The binder covers a largely helical face of a KaiC-like domain-containing protein from Methanoplanus, where exposed nonpolar side chains lie among lysines, arginine and other polar residues.

Target sequence: MSRSFSDNSLVLILSNAMDLKEENVALTSVLSRNNYNVVIITSNLPASILTKEYESKGIEMKNVYFIDLITRYALGSNPGNSDSVQYVSTPENLTEIGIAITKLLNNIENDRIVFLFDSVTSMLIYTSSDKITRFLHFIVNKIRLKNSKGIFMATGGGINPALLMQLRTFVDAVIEDKEEIDDFFSS

Starting binder, a 64-residue miniprotein: MRNMSEADRALLEFIDEVESPEPYQEFFDGLFDELDRRGPGRVTLEEYDEIELRLLERTKRKFQ

The predicted pose of the binder on its target:
């Protein structure tokens, strides 16, 4: 069955909590190798930790960007924004996340952009399902209208059924088998 | 800069001009609600730009 990322703008990846970091690294690796600019919206792990993981795996970092939702909140420090990293004050500040997404969509020079949300499940620790749903409608429309792509990572057990159904409705494809990642995203 | 729409440019300028969080929180709440009401995939690029500009105008009037 020839499913590929080139034919699907929005993808939901359902995994378990123990696999999230490995799947983030695998996704970023295959996307970077396929010349995507990868924007990681991370509430699961700080950008500094993900950077070390990516470098240890030999991932080319020139095409990797972060919207870090957790460093300022959890670590109490503000490292300062750069061309490649935007630090949001708290993971519940959906307004700042939206601003950061808009800035990156307009500043990255080509339209081969993918937003990787790691993860919807970890964002729910900090904000309600109702707020996430409204934010996701904004994000889905913005991504599609700007001809970019989005990947939403989630754990099936960590999301209430109503939100999970909305995510399934919003996306073009759902991946539940991590072994499909390399083939699906190689285009 | 790549293909920044007039709406996105106006939004970024508005964000830079506002000294408190309340106006842009009001703007984004309105935007989130409007897009949620219309549903996913129900908005063209032209309609999206019009919604953003209308909500920016409304927000500026409220916080003048």
């Amino acid at each position: 069955m020839s499913r590929s990322f080139s034919d699907n703008s929005l993808v939901l990846i359902l995994s378990n909590a123990m696999d999230l970091k490995e799947e983030n690294v695998a996704l970023t690796s295959v996307l970077s190798r396929n010349n995507y600019n990868v924007v990681i919206i991370t509430s699961n792990l700080p950008a500094s930790i993900l950077t070390k993981e990516y470098e240890s795996k030999g991932i080319e970092m020139k095409n990797v960007y972060f919207i870090d939702l957790i460093t300022r909140y959890a670590l109490g420090s503000n490292p300062g924004n750069s061309d490649s990293v935007q630090y949001v004050s708290t993971p519940e500040n959906l307004t700042e996340i939206g601003i950061a997404i808009t800035k990156l969509l307009n500043n990255i020079e080509n339209d081969r952009i993918v937003f990787l949300f790691d993860s919807v499940t970890s964002m729910l620790i900090y904000t309600s399902s109702d707020k996430i749903t409204r934010f996701l409608h904004f994000i889905v429309n913005k991504i599609r209208l700007k001809n970019s792509k989005g990947i939403f990572m989630a754990t099936g057990g960590g999301i209430n059924p109503a939100l999970l159904m909305q995510l399934r409705t919003f996306v073009d494809a759902v991946i539940e088998d991590k072994e499909e990642i390399d083939d699906f995203f190689s285009s | 800069m790549r293909n920044m729409s007039e709406a996105d440019r106006a939004l970024l300028e508005f964000i830079d001009e506002v000294e408190s969080p309340e106006p842009y929180q009001e703007f984004f709440d309105g935007l989130f609600d409007e897009l949620d009401r219309r549903g996913p995939g129900r908005v063209t690029l032209e309609e999206y730009d019009e919604i953003e500009l209308r909500l920016l105008e409304r927000t500026k009037r409220k916080f003048q």

All structures and binding outcomes here are computational predictions, and none has been measured. Every swap is made in the binder, on the current lead (the best design so far), and residues numbered above 64 belong to the target.

Round 1 swaps Phe28 to Ser in the binder's second helix, where the ring lies against target Thr95, Gly98, Ile99 and Phe138. Under this swap, the interface is predicted to become weaker. The variant has no reliable placement, and serine is probably too small and polar to cover this patch.

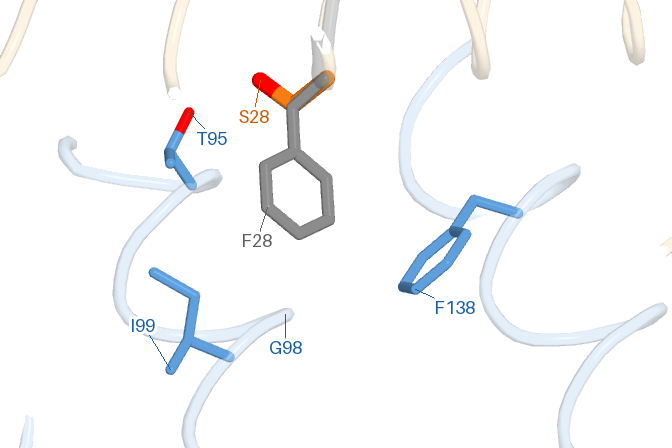
Phe28 to Ser, overlaid on the earlier pose near Thr95, Gly98, Ile99 and Phe138, with the old side chain gray, the new one orange and target residues blue. Throughout, dashed lines are the polar contacts of just the one model drawn; the text counts only contacts that most of the models share.

Round 2 swaps Asp36 to Tyr, also in the second helix. The aspartate touches Arg134 and hydrogen-bonds to His137. Predicted binding rises sharply, and the variant becomes the current lead. Tyrosine rests against Thr133, Arg134 and His137, suggesting that a broad ring is worth more here than the lost hydrogen bond.

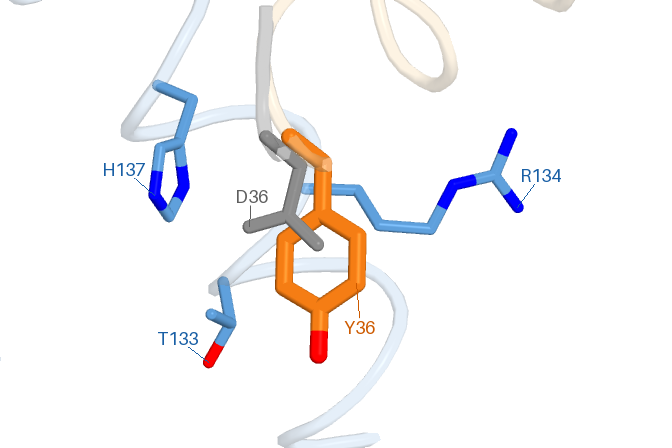
Asp36 to Tyr, beside target Thr133, Arg134 and His137.

Round 3 swaps that Tyr36 to Lys, giving up the ring that meets Thr133, Arg134 and His137. If this swap is made, binding is likely to be much poorer. No dependable pose emerges, plausibly because lysine offers no flat surface and brings positive charge near Arg134.

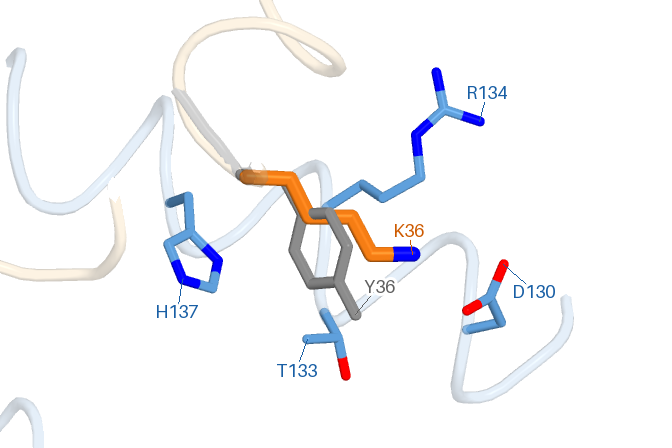
Tyr36 to Lys, overlaid on the earlier pose near Asp130, Thr133, Arg134 and His137.

Round 4 swaps two loop residues, Met4 to Leu and Pro40 to Val. The methionine grazes Asn106, and the proline only brushes His137 and Phe170. In this variant, the modelled interaction is strengthened, and both swaps are kept. Leu4 settles against Asn106, while Val40 meets His137, Val140 and Phe170. Either closer fit could account for the gain.

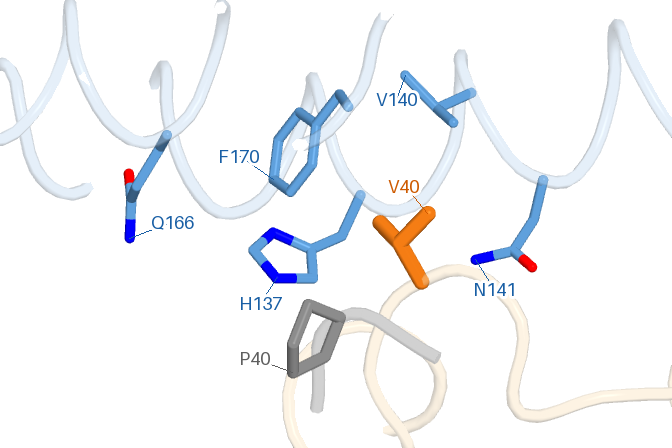
Pro40 to Val, near target His137, Val140 and Phe170.

Round 5 swaps Arg2 to Lys near the binder's N-terminus. The arginine hydrogen-bonds to the backbone of Leu105 and Lys146 and touches Leu105 and Asn110. Carrying lysine, the modelled complex appears about as stable as the current lead, which stays unchanged. Lysine bonds to the backbone of Leu105 and Ile108, so either long donor side chain seems to serve.

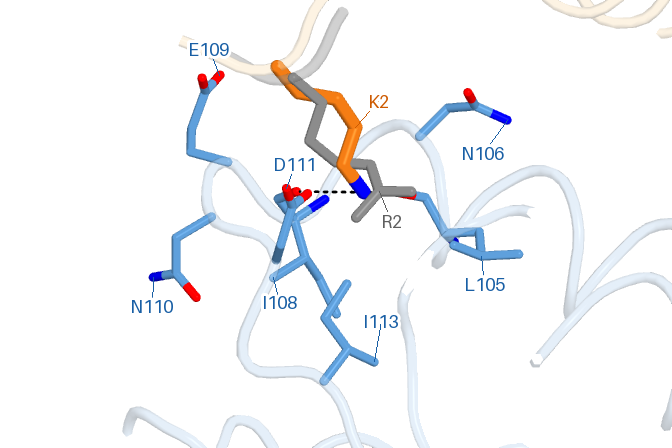
Arg2 to Lys, near target Leu105, Ile108 and Asn110.

Round 6 swaps Gly39 to Phe in the loop after the second helix, where glycine makes glancing contact with His137 and Asn141. Under this swap, the interface is expected to become far weaker. The binder's position turns uncertain. The ring may lack room, or the loop may need a backbone shape that glycine adopts most easily.

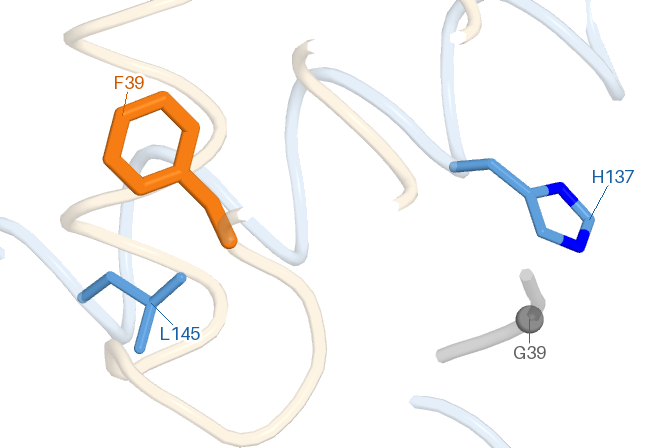
Gly39 to Phe, overlaid on the earlier pose near His137 and Leu145.

Round 7 swaps Tyr36 to Arg and Val43 to Glu. The tyrosine covers Thr133, Arg134 and His137, and the loop valine just reaches Asn141 and Leu145. Predicted binding falls far below that of the current lead. Neither new residue can be placed with confidence. The result echoes Lys36, although Glu43 may share the blame.

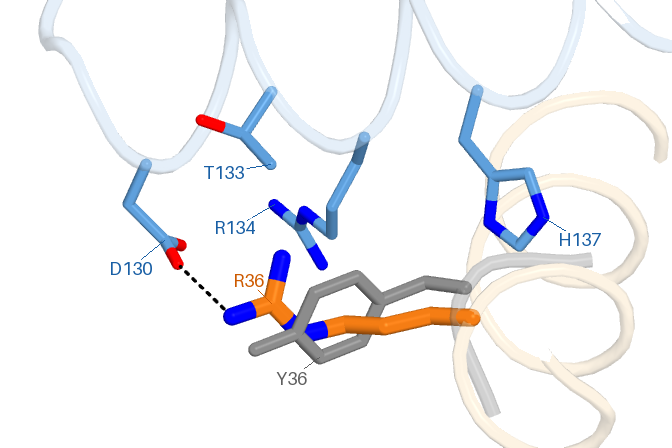
Tyr36 to Arg, near target Asp130, Thr133, Arg134 and His137.

Round 8 swaps Ile15 to Asn and Phe32 to Leu. Ile15, in the first helix, touches Ile99, Thr102 and Lys103, while Phe32, in the second, contacts Leu94, Arg134, Phe135 and Phe138. If both swaps are made, binding is likely to be much poorer. Asn15 makes no lasting contact and Leu32 keeps only Phe138, so lost nonpolar coverage at either site could be responsible.

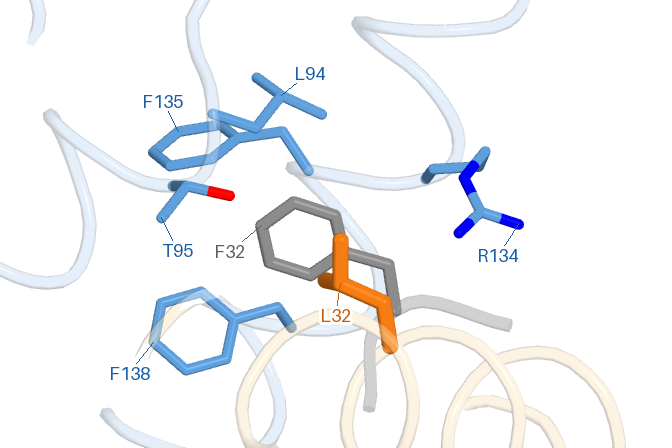
Phe32 to Leu, near target Leu94, Arg134, Phe135 and Phe138.

Round 9 swaps Ile15 to His and Tyr24 to Phe. Both old residues touch Ile99, and the isoleucine also meets Thr102 and Lys103. In this variant, the computed interaction is strengthened, making it the current lead. His15 retains only Ile99, and Phe24 skims Thr95 and Ile99, which hardly explains a gain. A small shift of the first helix may help, since binder Asp8 gains Thr102 and a salt bridge to Lys142, and Leu11 moves from Thr102 to Ile99.

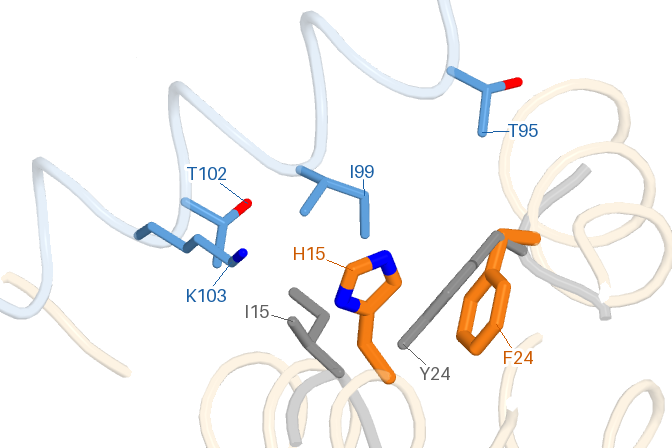
Ile15 to His and Tyr24 to Phe, near target Thr95, Ile99, Thr102 and Lys103.

Round 10 swaps Leu4 to Phe and His15 to Phe, residues that touch Asn106 and Ile99 respectively. Carrying both, the modelled complex appears far less stable than the current lead. Phe4 still meets Asn106 and Phe15 adds Thr102 and Lys103, but Asp8 loses Thr102 and Leu11 loses Ile99. Either larger side chain might unseat the first helix.

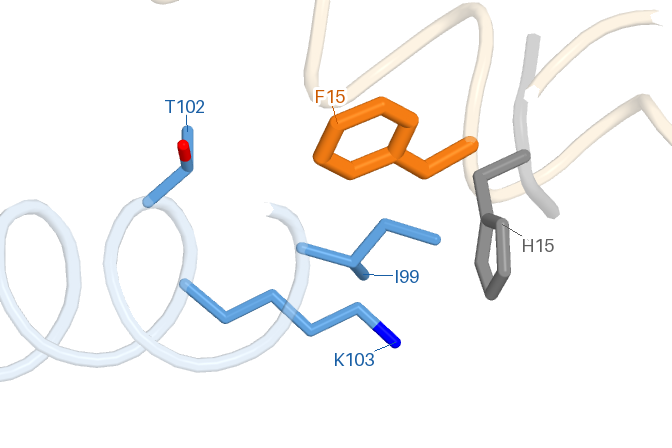
His15 to Phe, beside target Ile99, Thr102 and Lys103.

Round 11 swaps Leu45 to Glu in the third helix, where leucine leans on target Leu145. Under this swap, the interface is predicted to become neither stronger nor weaker, and leucine stays. Glutamate forms a salt bridge with Lys146, apparently an even trade for the nonpolar contact.

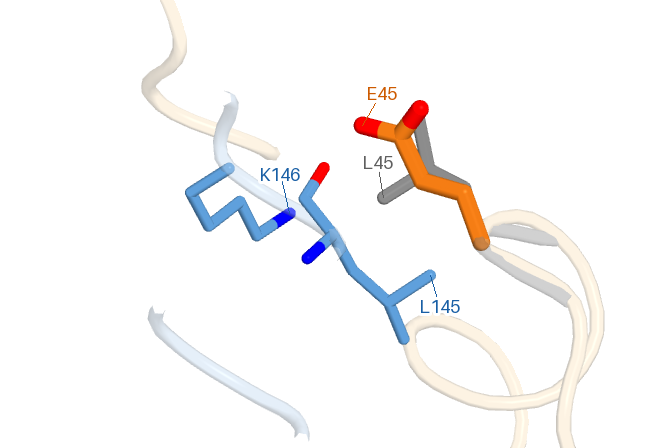
Leu45 to Glu, near target Leu145 and Lys146.

Round 12 swaps Leu4 to Phe and Leu12 to Ala. Leu4 touches Asn106, and Leu12, in the first helix, spans Thr102, Lys103 and Asn106. Predicted binding drops steeply against the current lead. Phe4 keeps Asn106, but Ala12 scarcely reaches it and loses the rest. The shortened side chain is a plausible cause, though Phe4 may contribute.

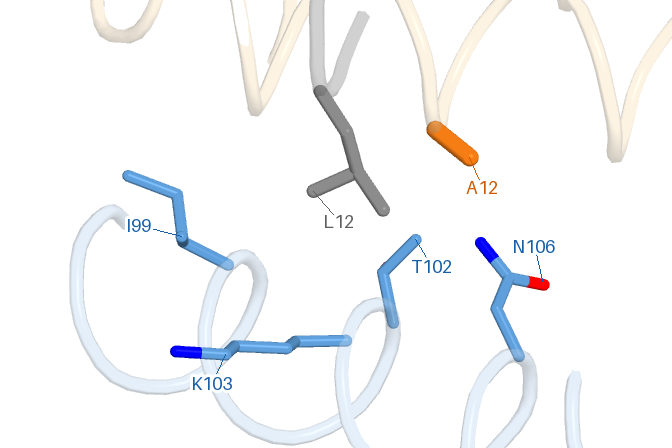
Leu12 to Ala, near target Thr102, Lys103 and Asn106.

Round 13 swaps Leu4 to Tyr and Phe28 to Gln. The leucine meets Asn106, and the phenylalanine covers Thr95, Gly98, Ile99 and Phe138. If these swaps are made, binding is likely to be far poorer. Tyr4 keeps Asn106 and hydrogen-bonds to Asn107, while Gln28 holds only Thr95, also with a hydrogen bond. As with Ser28, a polar group seems a poor substitute for the ring, but Tyr4's share is unknown.

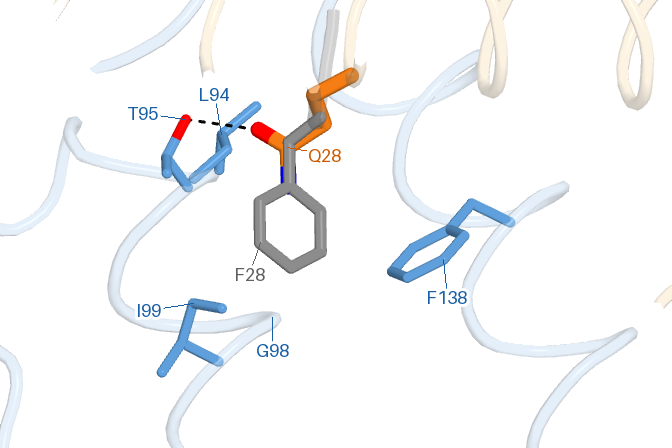
Phe28 to Gln, near target Thr95, Gly98, Ile99 and Phe138.

Round 14 swaps Asn3 to Ser and Leu12 to Ala. Asn3, in the N-terminal loop, touches Leu105, and Leu12 lies across Thr102, Lys103 and Asn106. In this variant, the modelled interaction is greatly weakened. Neither small residue stays in contact. Ala12 now recurs in a loss with a different partner, which implicates it without isolating it.

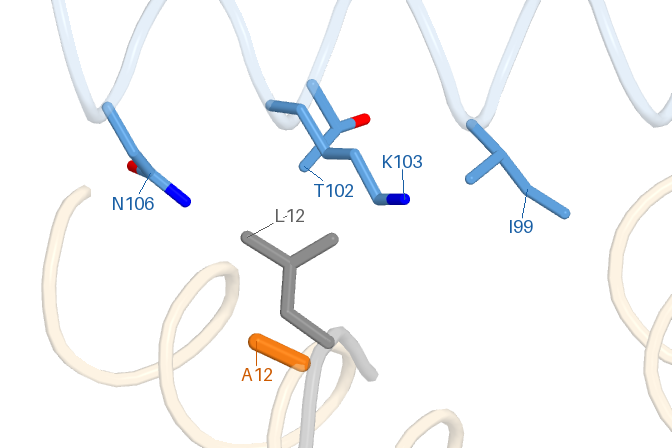
Leu12 to Ala, near target Ile99, Thr102, Lys103 and Asn106.

Round 15 swaps Phe28 to Met and Val40 to Phe. Phe28 contacts Thr95, Gly98, Ile99 and Phe138, and Val40 sits among His137, Val140 and Phe170. Carrying both swaps, the predicted complex appears much less stable than the current lead. Met28 loses Gly98 and Ile99, and Phe40 keeps only Phe170. Both remain hydrophobic, so shape probably matters at one or both sites.

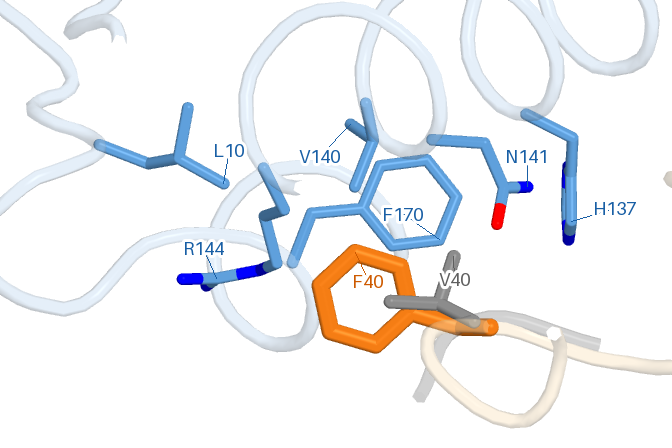
Val40 to Phe, near target His137, Val140 and Phe170.

Round 16 swaps Leu4 to Ile and Asp8 to Glu. Leu4 touches Asn106, and Asp8, in the first helix, touches Thr102 and forms salt bridges with Lys142 and Lys146. Under these swaps, the interface is predicted to become stronger, and both are carried forward. Ile4 adds Leu105, and Glu8 keeps the same partners, perhaps reaching them more easily. Elsewhere, binder Asn3 gains a hydrogen bond to the Ile108 backbone, and the backbones of Gly39 and Gly41 bond to Asn141.

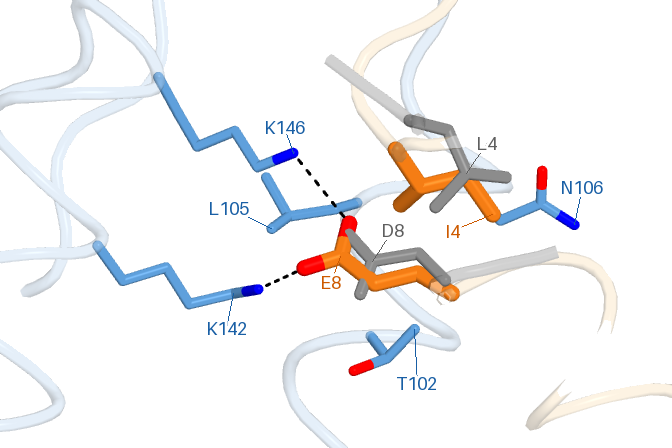
Leu4 to Ile and Asp8 to Glu, near target Thr102, Leu105, Asn106, Lys142 and Lys146.

Round 17 swaps Glu8 back to Asp, shortening the side chain that touches Thr102 and bridges Lys142 and Lys146. Predicted binding is down against the current lead, so glutamate stays. Aspartate keeps Thr102 and Lys142 but loses Lys146, and Asn3 loses its hold on Leu105, Ile108 and Asn110. Aspartate reaches both lysines in earlier designs, so the inferred benefit of extra length is that it does so while the N-terminal loop stays seated.

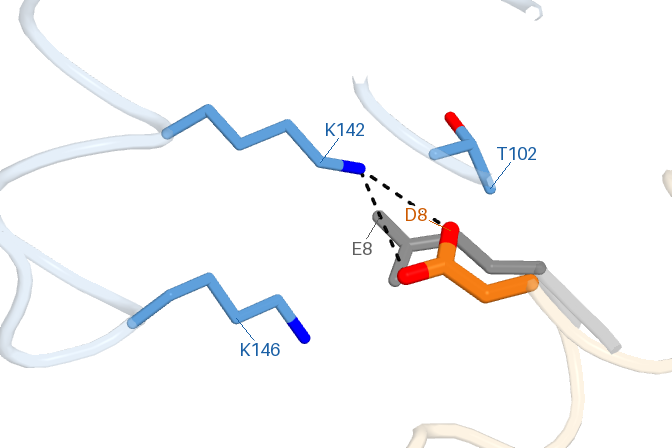
Glu8 to Asp, near target Thr102, Lys142 and Lys146.

The best design overall comes from round 16. It carries Ile4, Glu8, His15, Phe24, Tyr36 and Val40, has a confidently modelled interface, and is predicted to bind far better than the start.

Final binder: MRNISEAERALLEFHDEVESPEPFQEFFDGLFDELYRRGVGRVTLEEYDEIELRLLERTKRKFQ

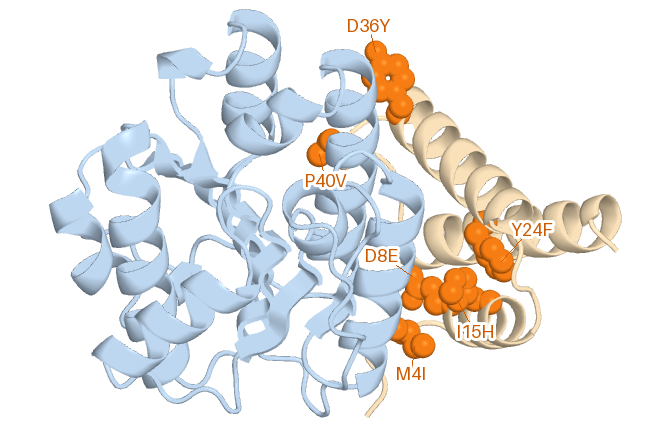
The whole final complex, with the target pale blue, the binder pale orange and side chains that differ from the start as orange spheres.

Against this target, the predictions favor an aromatic face on the binder's second helix: Phe28 over Thr95, Gly98 and Ile99, Phe32 against Leu94, Phe135 and Phe138, and Tyr36 across Thr133, Arg134 and His137. Single swaps support Phe28 and Tyr36, as they do glycine at 39 and glutamate at 8, facing Lys142 and Lys146. Paired swaps more tentatively support Phe32, leucine at 12, histidine at 15, a compact valine at 40 and a branched aliphatic residue at 4. Position 2 accepts arginine or lysine, and position 45 leucine or glutamate. The predictions argue against polar residues at 28, positive charge at 36 and bulk at 39, and less firmly against smaller residues at 12 or 32 and large rings at 4, 15 or 40.